# Editing a nanobody against a Rieske protein

The target was a Rieske (2Fe-2S) protein from the Bacteroidota/Chlorobiota group.

Target sequence: MMNEATQKLCKVTELHESEGKRFIVNGEDIAVFKVGEKIHAIGNICPHQHAAAIYTGFIEDGHVYCPIHGWRFDLETGQKDSGNRGLKIYPVEIKNGHVWVTVENEEPHWKW

Starting nanobody, numbered sequentially rather than by an antibody scheme: EVQLVESGGGLVQAGGSLRLSCVASGIDVSELFLAWYRQPPGNERDWVATINKDVTFYADSVKGRFTVSRDNAKNTLYLQMNSLEPEDTATYYCWDIRRHIWGQGTLVTVSS

This is the structural model for those sequences.
């Protein structure tokens, strides 16, 4: 069973429409976007150049575009193209005016 | 309506410096997702550097030698190229990532 940790990121009021915000949570580099009433947490490392650039990307038609080479990723699924996996999607909750993200923790390595 | 015009290219000896300019019209340069690309003779266009607002990214091959910046008053994006090497020889293009608009390019030749 994987361990999951929910971590408070920021107040909802700190997120501005279609503007990304970067967080490091349990070693995961995460880009967070508010698009309308939805808050999305998506992997921040662009796979083409392995740059932590997604949080600076622009939002269009439910996608975030990497500002380096213009690859686009679906905010709901993380997919780059139809059927292709691109970026990890992280569960988000809003509690008491704050944004919380869930990141799977690695199990301790055991020798047994 | 958006147009990009590059200038500043020329012949320079290895170890030298050049500053390229990309003048934007039809939109403020502060509102653009702009990148520098280059096309070495007989090769495909390669990414060089990107600026999005105040965040910059560089290809590994130019990191530490090239600096991208902008001057909003002149509506101009700059690429400062230092410690030039013969492999930097290329036509350099300014590219609007969102609108897929390219400038006409400016040729840089670095002689050994």
């Amino acid at each position: 069973m994987m361990n999951e940790a929910t971590q408070k990121l920021c107040k909802v009021t700190e997120l501005h429409e279609s503007e990304g915000k970067r967080f490091i949570v349990n070693g995961e580099d995460i880009a967070v976007f508010k698009v309308g009433e939805k808050i999305h947490a998506i992997g921040n490392i662009c796979p083409h150049q392995h740059a932590a650039a997604i949080y600076t990307g622009f939002i269009e038609d439910g996608h975030v575009y990497c500002p380096i080479h213009g690859w686009r990723f679906d905010l709901e699924t993380g997919q780059k193209d139809s059927g292709n996996r691109g970026l990890k999607i992280y569960p988000v909750e809003i509690k008491n005016g704050h944004v919380w993200v869930t990141v799977e923790n690695e199990e301790p390595h055991w020798k047994w | 309506e958006v147009q990009l015009v590059e200038s500043g290219g020329g012949l320079v000896q290895a170890g030298g410096s050049l500053r390229l300019s990309c003048v934007a019209s039809g939109i403020d340069v502060s509102e653009l997702f702009l990148a520098w690309y280059r096309q070495p003779p007989g090769n495909e266009r390669d990414w060089v550097a990107t600026i999005n607002k105040d965040v910059t990214f560089y290809a590994d091959s130019v990191k530490g030698r090239f600096t991208v910046s902008r001057d909003n008053a002149k509506n101009t994006l700059y690429l400062q190229m230092n410690s030039l090497e013969p492999e930097d020889t290329a036509t350099y293009y300014c590219w609007d990532i969102r609108r897929h608009i390219w400038g006409q390019g400016t040729l840089v030749t670095v002689s050994s």

All structures and outcomes here were computed, and none was confirmed by experiment.

## The loops around target Phe58, Pro67 and Ile68

The first mutant, Phe33Leu with Arg98His, was predicted to weaken binding greatly. In the starting binder, Phe33 in CDR1 lay against target Gly57, Phe58 and Pro67, while Arg98 in CDR3 touched target Phe58 and formed a salt bridge with Glu60. The mutant could not be placed reliably, so losing the ring or the charge was only a plausible cause.

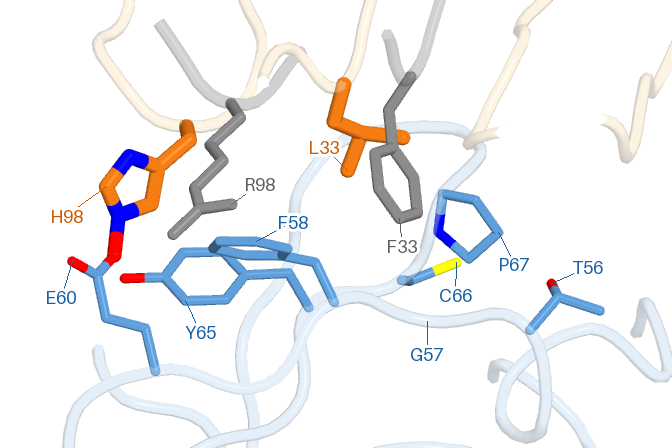
Arg98His and Phe33Leu, with old side chains gray, new ones orange, and target residues including Phe58, Glu60 and Pro67 blue. Only one of the repeated predictions is pictured each time, with dashes for its possible hydrogen bonds; the description keeps to bonds found in a majority of the models.

The Phe33Asp and Thr50Ala mutant was dropped, with weaker predicted binding. Both original residues, Thr50 from CDR2, had touched target Pro67. No dependable pose emerged, but a carboxylate and a shortened side chain may have covered that nonpolar ring poorly.

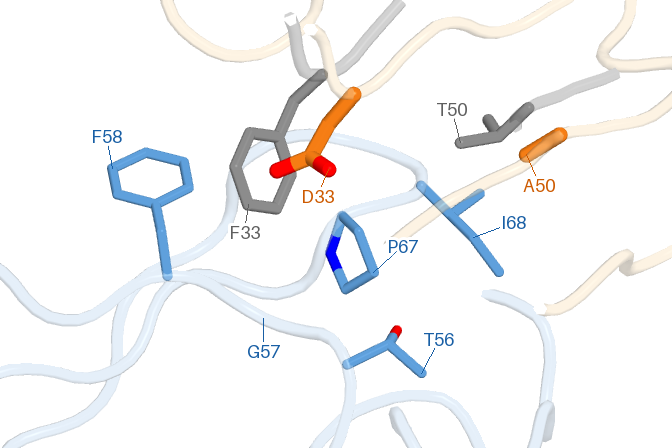
Phe33Asp and Thr50Ala near target Phe58, Pro67 and Ile68.

With Phe57His and Ile97Leu, modelled affinity fell. Binder Phe57 in CDR2 had rested on target Ala53 and Ile68, and Ile97 in CDR3 on target Pro67. The new contacts were uncertain, though the more polar histidine perhaps suited that hydrophobic patch less.

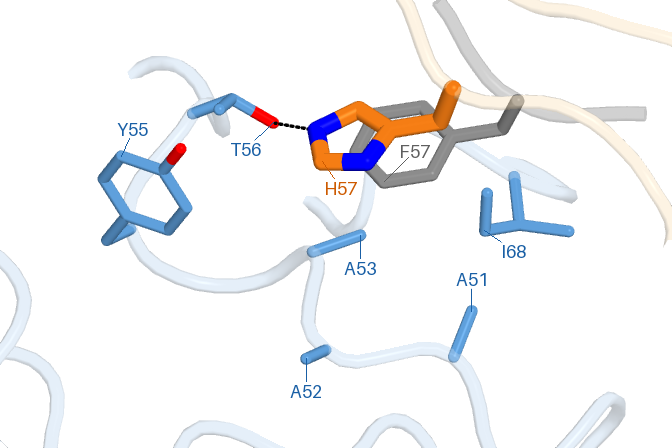
Phe57His beside target Ala53 and Ile68.

Phe57Thr with Arg98Lys was expected to weaken binding sharply. There was no trustworthy pose to inspect. Threonine offered less surface for target Ile68, and lysine, though still positive, may not have replaced arginine's flat guanidinium group at target Phe58 and Glu60.

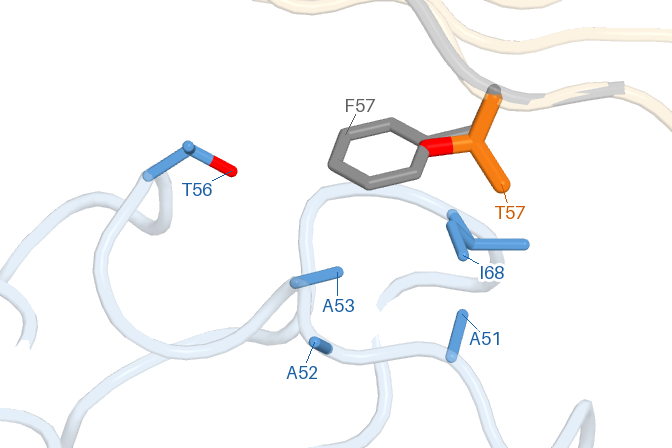
Phe57Thr, overlaid on the earlier pose, near target Ala53 and Ile68.

The Thr50Leu, Phe57Met and Arg98Met mutant was discarded as a far weaker predicted binder. Its placement was unresolved, but methionine could not preserve the salt bridge to target Glu60, and hydrophobic character alone seemed insufficient around target Pro67 and Ile68.

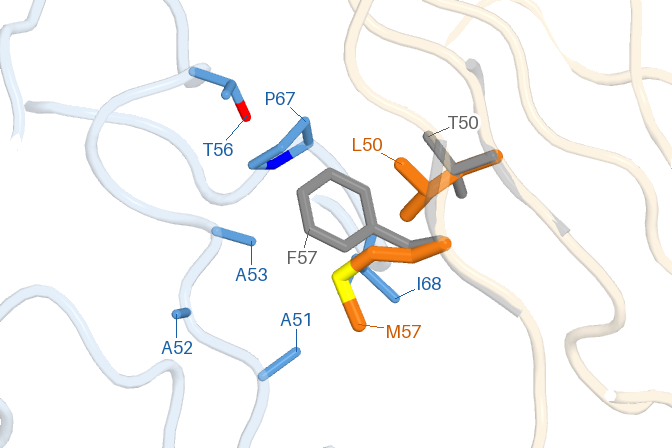
Phe57Met and Thr50Leu, overlaid on the earlier pose, near target Ala53, Pro67 and Ile68.

After Phe33Ala, Thr50Ile and Phe57Leu, computed affinity fell steeply. No convincing complex formed. The binder had given up the rings facing target Phe58 and Ile68, and extra bulk beside target Pro67 apparently did not compensate.

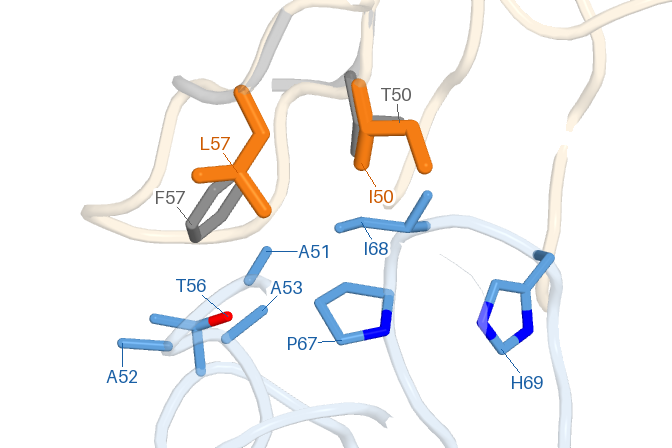
Phe57Leu and Thr50Ile, overlaid on the earlier pose, near target Ala53, Pro67 and Ile68.

Phe33Lys, Phe57Tyr and Ile97Leu together were predicted to weaken binding severely. Lysine brought a charge to where binder Phe33 had met target Phe58 and Pro67, a likely penalty, although an uncertain pose and simultaneous edits left the cause open.

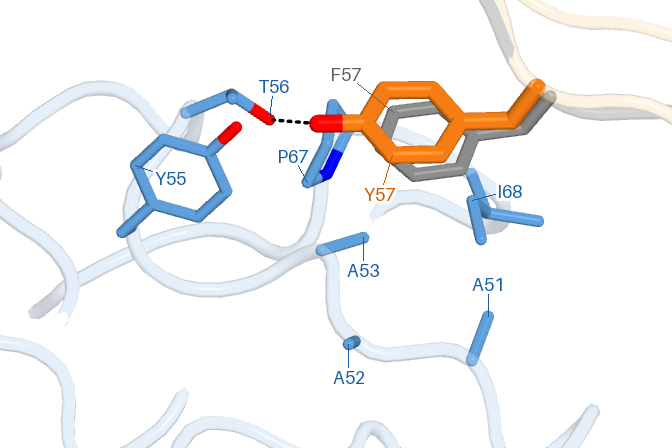
Phe57Tyr near target Ala53, Thr56 and Ile68.

The Thr50Asp, Val55Ile and Phe57Ile mutant was rejected, its predicted binding far worse. Binder Val55 in CDR2 had touched target Thr56. The new arrangement was unclear, but burying aspartate near target Pro67 or removing the ring from target Ile68 could have been costly. The starting sequence remained the working design.

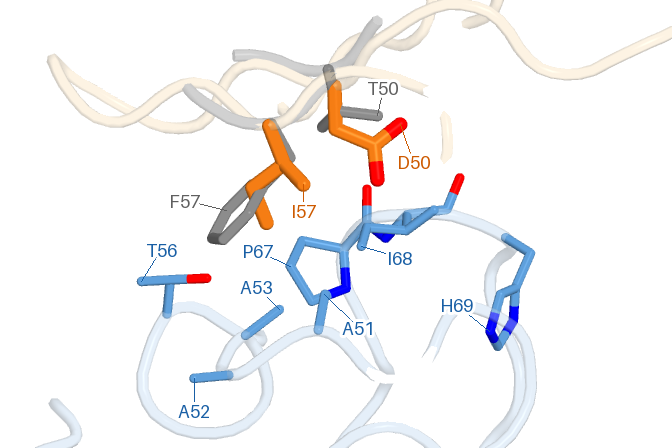
Phe57Ile and Thr50Asp, overlaid on the earlier pose, near target Ala53, Pro67 and Ile68.

## CDR2 and CDR3 along the target backbone

With Asn52Ala, Ile97Gln and His100Lys, predicted affinity rose greatly, and this became the working design. In CDR2, Asn52 had hydrogen-bonded to the backbone of target Thr56; alanine instead touched target Pro67, while binder Lys53 gained contact with target Thr56. Gln97 kept isoleucine's contact with target Pro67 and also reached His69 and Gly70. Position 100 in CDR3 made no steady contact before or after. Broader coverage of the target loop may have helped, but no edit was tested alone.

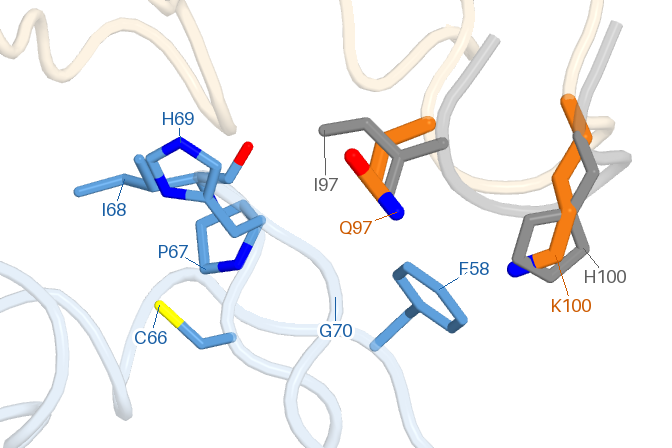
Ile97Gln and His100Lys with target Pro67, His69 and Gly70.

Phe33His, Lys53His and Arg98Phe were expected to weaken binding greatly. His33 gained a hydrogen bond to the backbone of target Thr56, but His53 lost lysine's bond to the backbone of target Gly57. Phe98 touched target Phe58 and Glu60 without a salt bridge, suggesting that packing could not substitute for charge pairing.

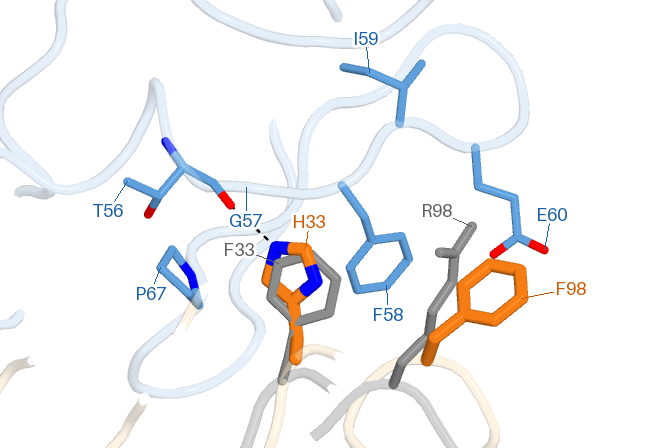
Phe33His and Arg98Phe near target Thr56, Phe58 and Glu60.

The Val55Leu, Phe57Leu and Arg98Gly mutant was set aside, with much poorer modelled binding. It had no reliable pose. Glycine left no side chain for target Phe58 and Glu60, and leucine may have fitted target Ala51, Ala53 and Ile68 less well than the ring had.

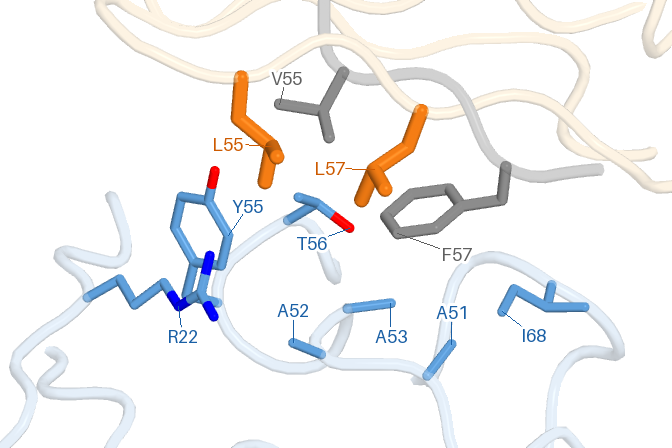
Phe57Leu and Val55Leu near target Ala53, Thr56 and Ile68.

Through Ala52Pro and Lys53Arg, computed affinity rose, and both edits entered the working design. Pro52 touched target Thr56 as well as Pro67. Arg53 hydrogen-bonded to the target backbone at Ser18, Thr56 and Gly57 and lay against Glu19, whereas lysine had bonded only to Gly57. Arginine's several hydrogen-bond donors plausibly suited these carbonyls, though proline's share could not be separated.

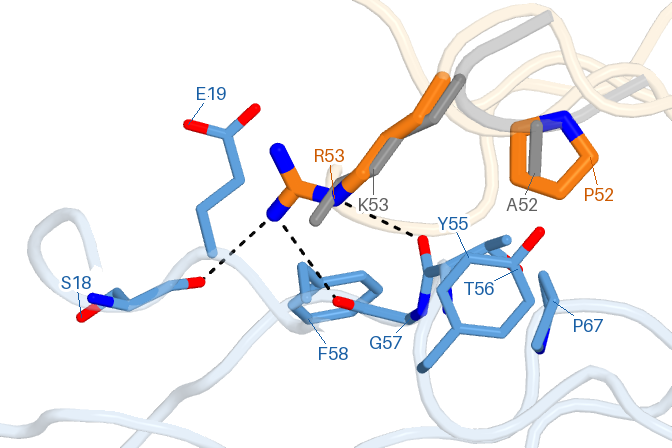
Lys53Arg and Ala52Pro near target Ser18, Glu19, Thr56, Gly57 and Pro67.

## The rim and centre of the interface

The binder edits Thr56Pro and Phe57Tyr were predicted to leave binding about unchanged and were not kept. Binder position 56, in CDR2, had no steady target contact either way. Tyr57 stayed on target Ala52, Ala53 and Ile68, exchanged target Thr56 for Ala51, and hydrogen-bonded to the backbone of target Ala52. Retaining the aromatic ring seemed sufficient, with no evident reward for the extra bond.

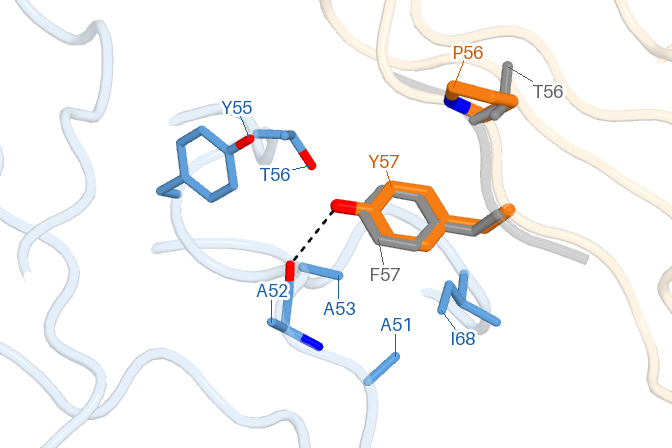
Binder Phe57Tyr and Thr56Pro with target Ala51, Ala52, Ala53 and Ile68.

The Ser30Thr and Thr56Pro mutant brought no clear predicted gain or loss, so the working design stood. Neither binder position, 30 in CDR1 or 56 in CDR2, engaged the target steadily before or after, which probably explained the tolerance.

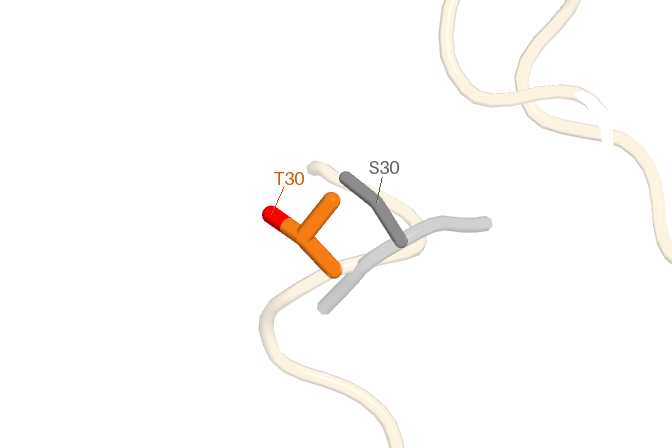
Ser30Thr, with no target residue close enough to be drawn.

With Phe33Tyr, Pro52Ser and Gln97Met, modelled affinity fell. Tyr33 touched target Gly57 and Phe58, and Ser52 hydrogen-bonded to target Thr56. However, Met97 lacked glutamine's bond to the backbone of target Cys66, and binder Arg53 and Arg98 lost theirs to target Thr56 and Ile59, respectively. Disturbing those unedited arginines may have outweighed the gains.

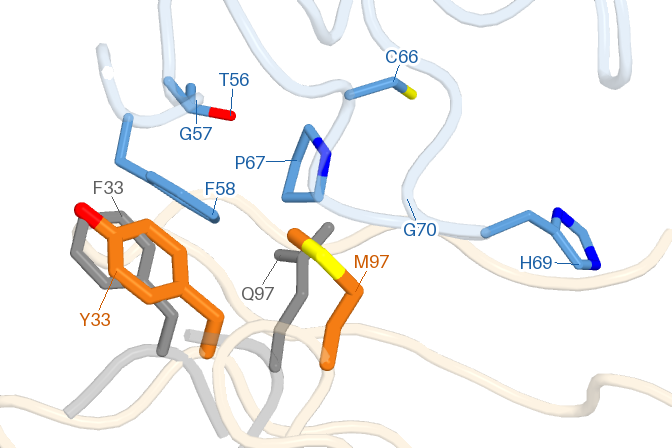
Gln97Met and Phe33Tyr near target Phe58, Cys66, Pro67 and Gly70.

Phe33Leu, Thr50Ile and Gln97Leu were predicted to weaken binding sharply. All the new side chains touched target Pro67, which Thr50 had only grazed. Binder Arg53 gained a salt bridge to target Glu19 and a backbone bond to Gly20, but lost its bonds to target Ser18 and Thr56. Bonds to target Ile59 and Cys66 also vanished, so the new packing perhaps came at the expense of the polar fit.

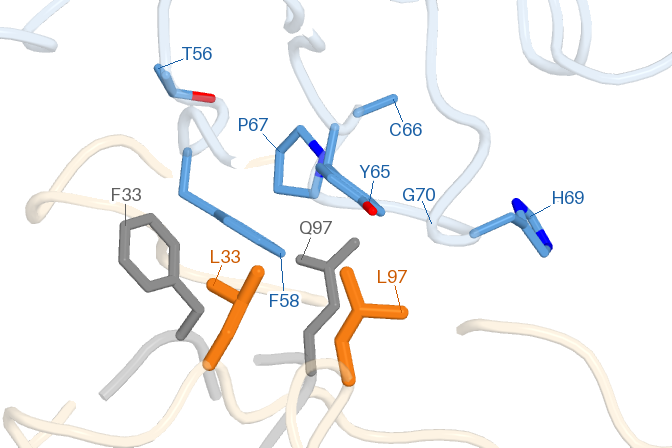
Gln97Leu and Phe33Leu near target Phe58, Cys66 and Pro67.

The Pro52Leu, Val55Thr and Gln97Glu mutant was dropped for far weaker predicted binding. Its position on the target was uncertain. Leucine may have crowded target Thr56 and Pro67, while glutamate brought a charge near target Phe58 and could not donate a hydrogen bond as glutamine could.

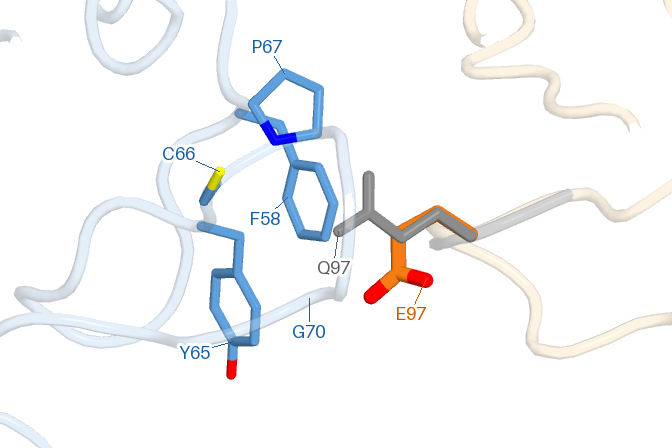
Gln97Glu, overlaid on the earlier pose, near target Phe58, Cys66 and Pro67.

After Ser30Thr, Pro52Ala and Asp54Gly, predicted affinity rose, and all three edits were carried forward. Binder Ala52 kept proline's contacts with target Thr56 and Pro67, while positions 30 and 54, the latter in CDR2, made no steady contact. Binder Trp47, Thr50 and Gln97 regained target Gln49, Pro67 and His69, respectively, although the bond to target Cys66 disappeared. A more flexible CDR2 might have settled better, but the contacts gave no clear explanation.

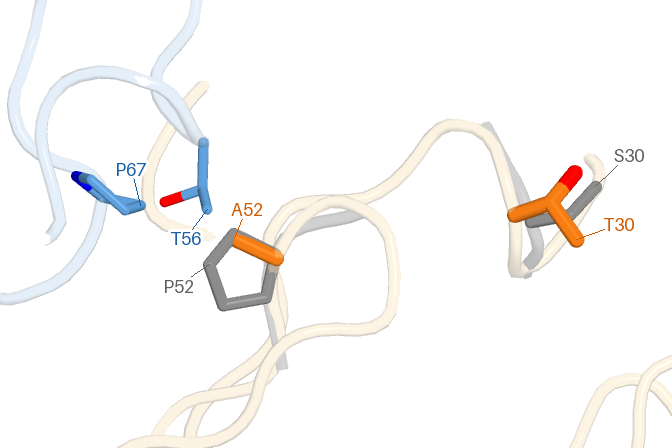
Pro52Ala and Ser30Thr with target Thr56 and Pro67.

Phe33His, Val55Ile and Arg98Lys were expected to weaken binding greatly. His33 added a backbone hydrogen bond to target Thr56, and Ile55 kept valine's contact with that residue. Lys98 still touched target Phe58 but lost the salt bridge to Glu60 and the backbone bond to Ile59, suggesting that positive charge alone was not enough.

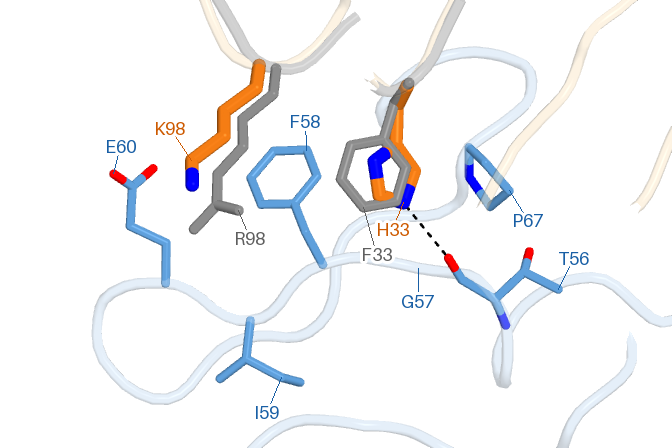
Phe33His and Arg98Lys near target Thr56, Phe58, Ile59 and Glu60.

## The whole interface

The best design carried Ser30Thr, Asn52Ala, Lys53Arg, Asp54Gly, Ile97Gln and His100Lys. It was predicted to bind far better than the start, with a confidently modelled interface.

Final sequence: EVQLVESGGGLVQAGGSLRLSCVASGIDVTELFLAWYRQPPGNERDWVATIARGVTFYADSVKGRFTVSRDNAKNTLYLQMNSLEPEDTATYYCWDQRRKIWGQGTLVTVSS

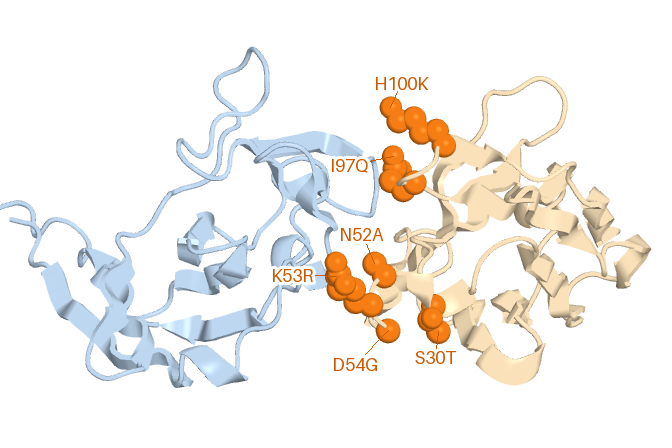
The final complex, with the target pale blue, the binder pale orange and the changed side chains as orange spheres.

The predictions favored aromatic rings on the target's nonpolar patches: binder Phe33 against target Gly57 and Phe58, and Phe57, or apparently tyrosine, over target Ala51 to Ala53 and Ile68. They favored arginine at binder position 53, for the backbone of target Ser18, Thr56 and Gly57, and at 98, for target Phe58, Ile59 and Glu60. Around target Pro67, they preferred a compact Thr50, alanine or proline at 52, and a neutral, polar Gln97. The binder's framework Trp47 and CDR2 Val55 completed the surface.

Every mutant that replaced binder Phe33, Thr50, Val55 or Arg98 had weaker predicted binding, though always alongside other edits. With that caveat, the predictions argued against removing the rings or the salt bridge, placing charge or extra bulk near target Pro67, and treating a new hydrogen bond as a gain without checking what its neighbours had lost.